Researcher: The target is a NIPSNAP domain-containing protein from Paenibacillus: MLFELRVYHVNTGKMQALQNRFKNHVIDLFMKHDMKVTQFWEDIEDSNSRLFYVVEHANMEMRNLNYERFCNDPEWVEIKRLTELDGPLVIKQESIFMKNVSFFENK

The starting minibinder is: MSPEEMTDAELEALARRLIRVIMDERTSEEEEDEAYEQLNAVYHEVFRRDPRGELAWKLSFWTSMVYGP

Where do they meet?

Modeller: Binder helix 2 runs along target R81 to Q93. Helix 3 lies against a largely helical surface including target C71, W76 and V77, and the binder's last residue nestles in a hydrophobic pocket. All structures and binding outcomes here are computed, not measured.

Researcher: Is the W57Y variant a stronger binder?

Modeller: No, it is predicted to bind about as well. On helix 3, tryptophan touches target P74 and V77, while tyrosine keeps only V77, suggesting the larger ring is dispensable. The starting design remains the baseline.

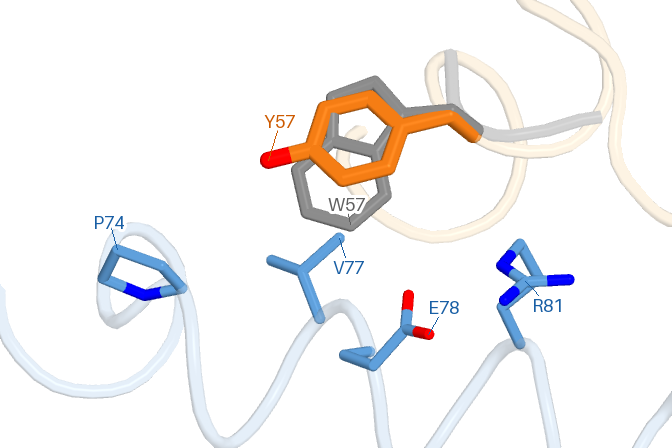
W57Y, with the old side chain gray, the new one orange, and target P74, V77, E78 and R81 blue. These views use one predicted model apiece and draw its polar contacts as dashes; the discussion ignores those that don't recur across predictions.

Researcher: Is N40G a help, a hindrance, or neither?

Modeller: Neither, in the prediction. Glycine gives up a hydrogen bond from helix 2 to the target's I91 backbone, so that bond seems to add little.

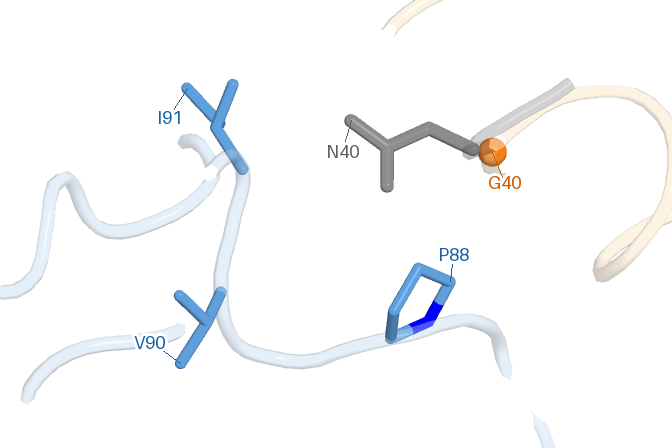
N40G beside target P88, V90 and I91.

Researcher: How does P69Y change binding?

Modeller: It erodes predicted binding. The terminal proline sits among target F22, V26, F30, Y67, F70 and W76, its backbone hydrogen-bonded to target R21. Tyrosine may be too large for this pocket, but its placement is uncertain.

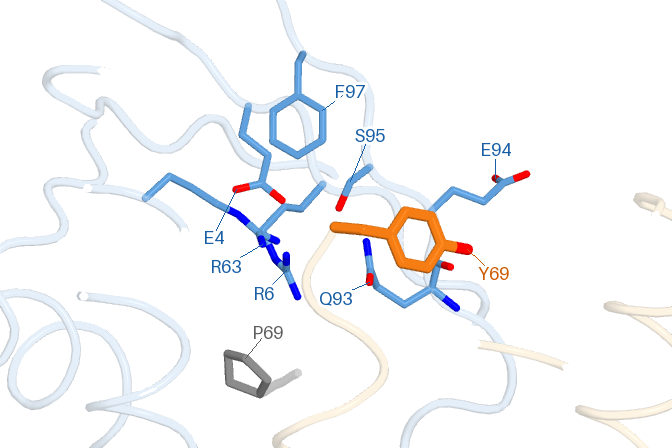
P69Y laid onto the earlier design's pose, with target residues including E4, R6, Q93 and F97.

Researcher: True or false: S64E changes binding very little.

Modeller: False; modelled binding deteriorates. This helix 3 serine hydrogen-bonds to target W76 and, through its backbone, to target Y67. Glutamate cannot be placed reliably, but a longer, charged group probably suits these aromatic surroundings poorly.

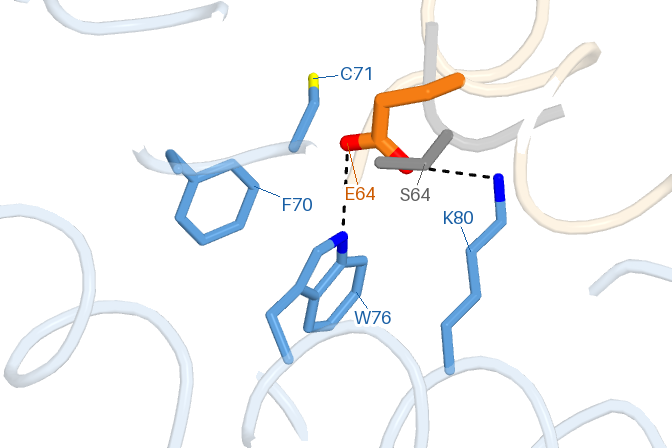
S64E beside target F70, C71, W76 and K80.

Researcher: Does Y43H make a stronger binder?

Modeller: Yes, it is predicted to be far stronger, and becomes the baseline. On helix 2, tyrosine hydrogen-bonds to target K80 and E84. Histidine bonds to the E84 backbone instead, keeps the packing against target E84 and P88, and adds G87. The smaller ring apparently fits better where the target's helix turns into a loop.

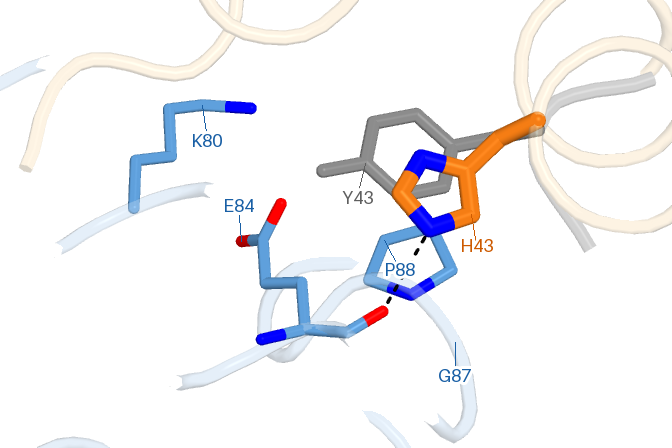
Y43H beside target K80, E84, G87 and P88.

Researcher: What is your verdict on F61D?

Modeller: Neither help nor hindrance, as computed. Phenylalanine on helix 3 touches target N72 and V77, and aspartate retains only V77. An aromatic ring seems unnecessary here.

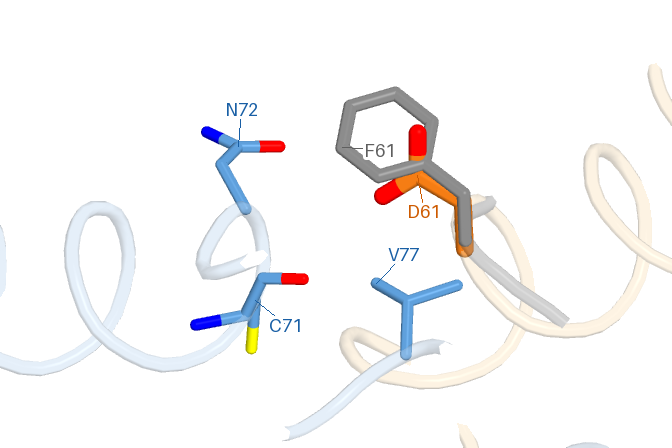
F61D beside target C71, N72 and V77.

Researcher: Briefly, what does S64F do?

Modeller: It sharply erodes predicted binding. Phenylalanine rests against target Y67, F70, C71 and W76, but both of serine's hydrogen bonds vanish, as does binder W57's contact with target P74. The bulk may unsettle helix 3 more than the added packing repays.

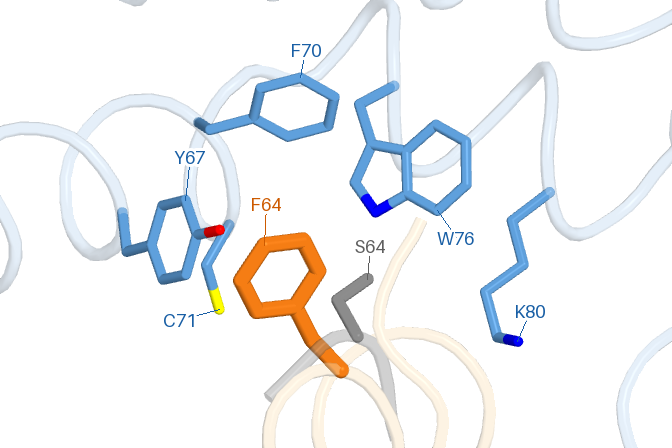
S64F beside target Y67, F70, C71, W76 and K80.

Researcher: True or false: against the baseline, F47L makes little difference.

Modeller: False; computed binding deteriorates greatly. From helix 2, phenylalanine covers target R81, E84 and L85, whereas leucine only grazes E84, L85 and G87. Binder H43 also loses its bond to the target backbone. Hydrophobicity alone appears insufficient without the ring's broad face.

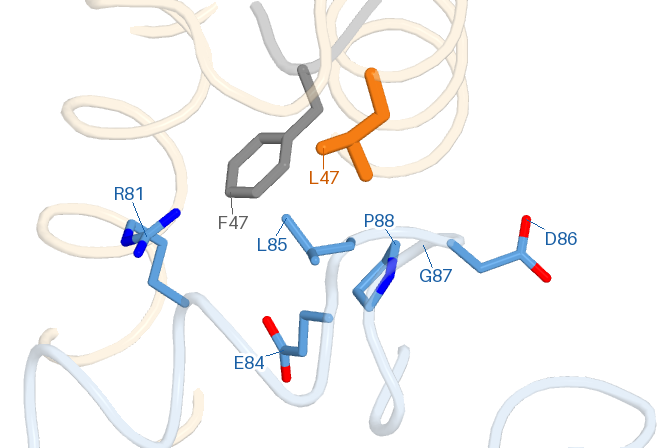
F47L with target R81 and E84 through P88.

Researcher: Is the A56Q variant stronger?

Modeller: No, it is predicted to be much weaker. Alanine on helix 3 scarcely reaches target R81. Glutamine lies against it, while binder F47 loses its own R81 contact and binder H43 its bond to the target backbone. The new contact may displace better ones.

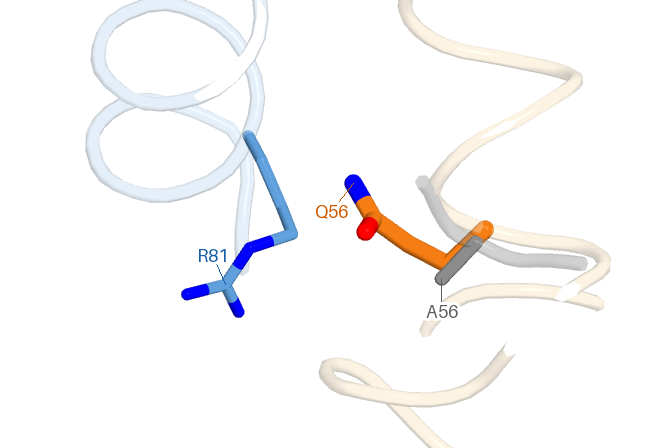
A56Q beside target R81.

Researcher: Does F47R help or hinder?

Modeller: It is a large hindrance in the prediction. No dependable structure shows what replaces the ring's packing, though arginine could be repelled by target R81.

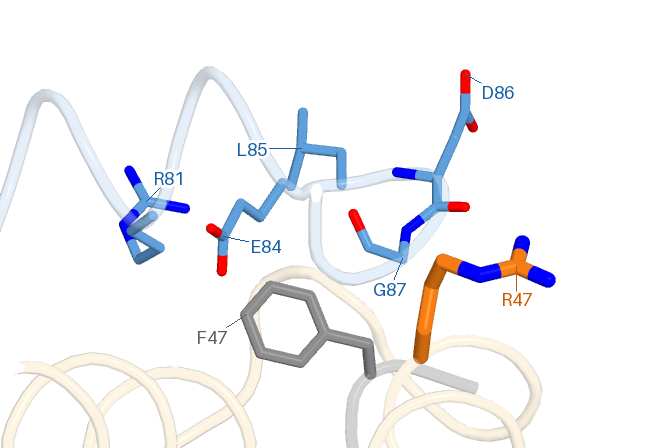
F47R with target R81 and E84 through G87.

Researcher: And how does F47D affect binding?

Modeller: It severely erodes modelled binding. Aspartate loses target R81 and merely brushes E84, L85 and G87. With leucine and both charges faring badly, the ring's shape is probably what matters.

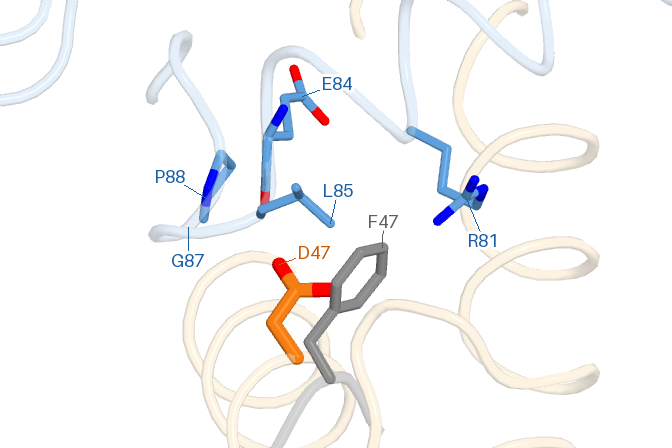
F47D beside target R81, E84, L85, G87 and P88.

Researcher: True or false: S60P leaves binding nearly unchanged.

Modeller: False; predicted binding falls steeply. Serine touches target R81, while proline has no lasting contact. The binder shifts, and its H43 and F47 lose contacts too. Proline lacks a backbone amide hydrogen and likely distorts helix 3.

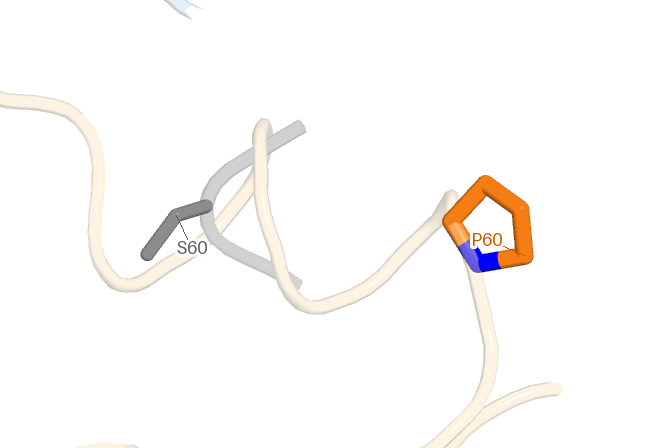
S60P, with the old binder laid onto the new pose.

Researcher: Does M65L bind more strongly?

Modeller: No, it is expected to bind about as well. Both side chains reach from helix 3 to target C71, which seems to accept either hydrophobic partner. Methionine stays.

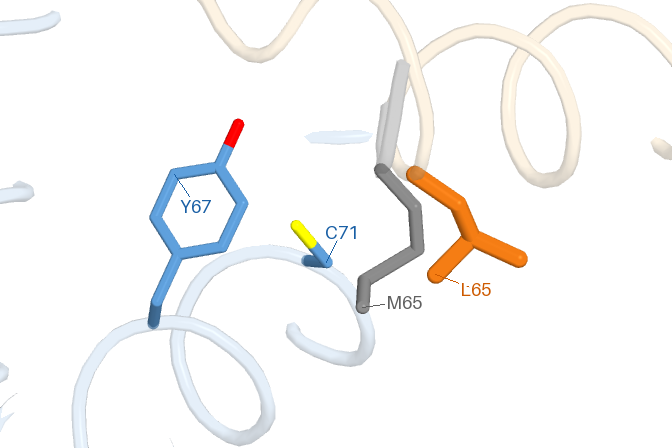
M65L beside target Y67 and C71.

Researcher: Your verdict on F61K: help, hindrance, or neither?

Modeller: A large predicted help, and it joins Y43H in the baseline. Lysine touches target N72 and V77 just as phenylalanine does, while binder M65 and P69 gain contact with target Y67. Since aspartate makes little difference here, length or positive charge may contribute, but no salt bridge appears and the contacts don't fully explain the gain.

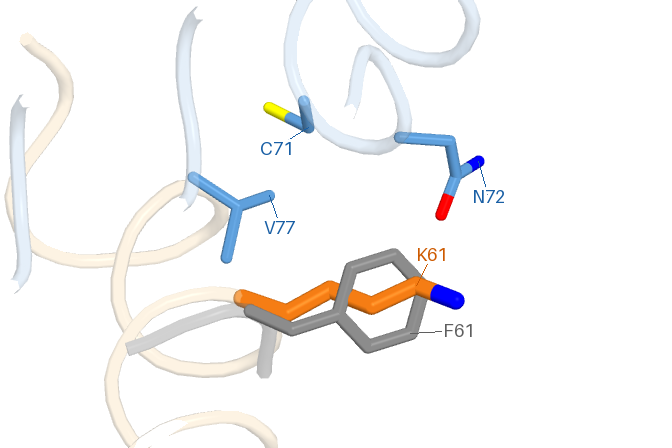
F61K beside target C71, N72 and V77.

Researcher: What does E29N do?

Modeller: It leaves computed binding about as is. This helix 2 glutamate only skims target K92, and asparagine makes no consistent contact, so there is probably little to lose.

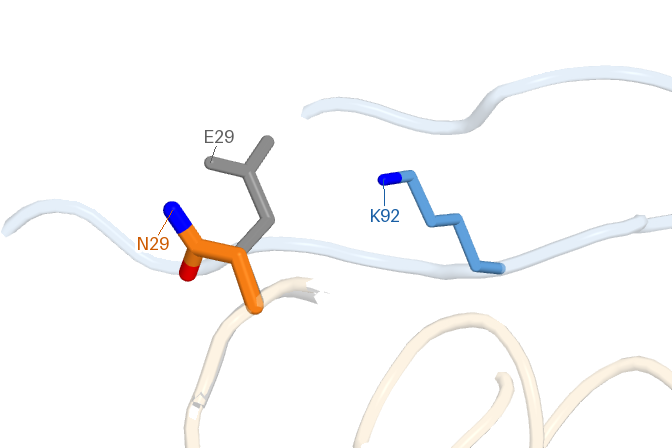
E29N beside target K92.

Researcher: True or false: S60T changes binding very little.

Modeller: True, as modelled. Threonine keeps serine's contact with target R81, adds V77 and K80, and hydrogen-bonds to K80 through its own backbone. These extra contacts bring no clear gain, so serine stays.

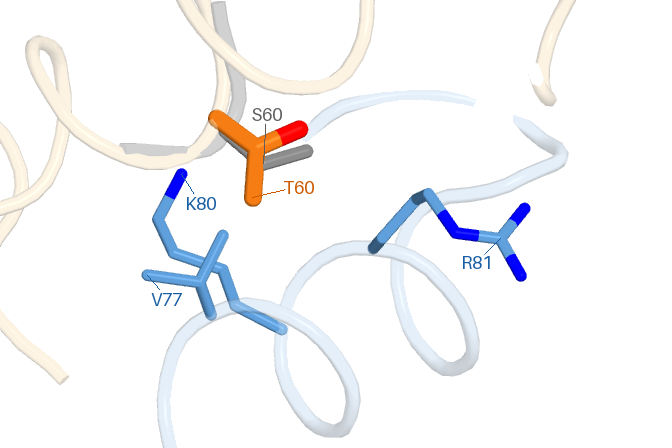
S60T beside target V77, K80 and R81.

Researcher: Which design comes out best overall?

Modeller: Y43H/F61K, with a confidently modelled interface and far better predicted binding than the start: MSPEEMTDAELEALARRLIRVIMDERTSEEEEDEAYEQLNAVHHEVFRRDPRGELAWKLSKWTSMVYGP

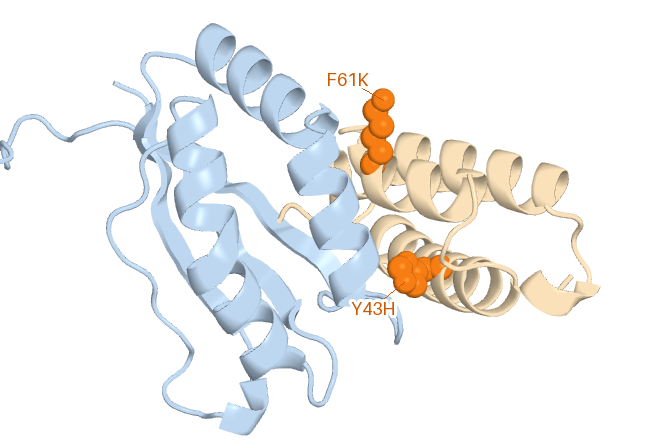
The final complex, with the target pale blue, the binder pale orange, and the Y43H/F61K side chains as orange spheres.

Researcher: So what does this target want from a binder?

Modeller: On binder helix 2, the predictions favor histidine at 43, bonded to the target's E84 backbone, and phenylalanine at 47, spread over target R81, E84 and L85. On helix 3 they favor a small alanine at 56, serine or threonine at 60, lysine at 61, and a compact, hydrogen-bonding serine at 64. Proline at 69 suits the target's hydrophobic pocket.

Binder positions 29, 40, 57 and 65 tolerate the substitutions tried. The predictions argue against removing the ring at 47, adding bulk at 56, 64 or 69, or putting proline at 60. Preserving the fit around binder H43 and F47 appears to matter more than adding contacts.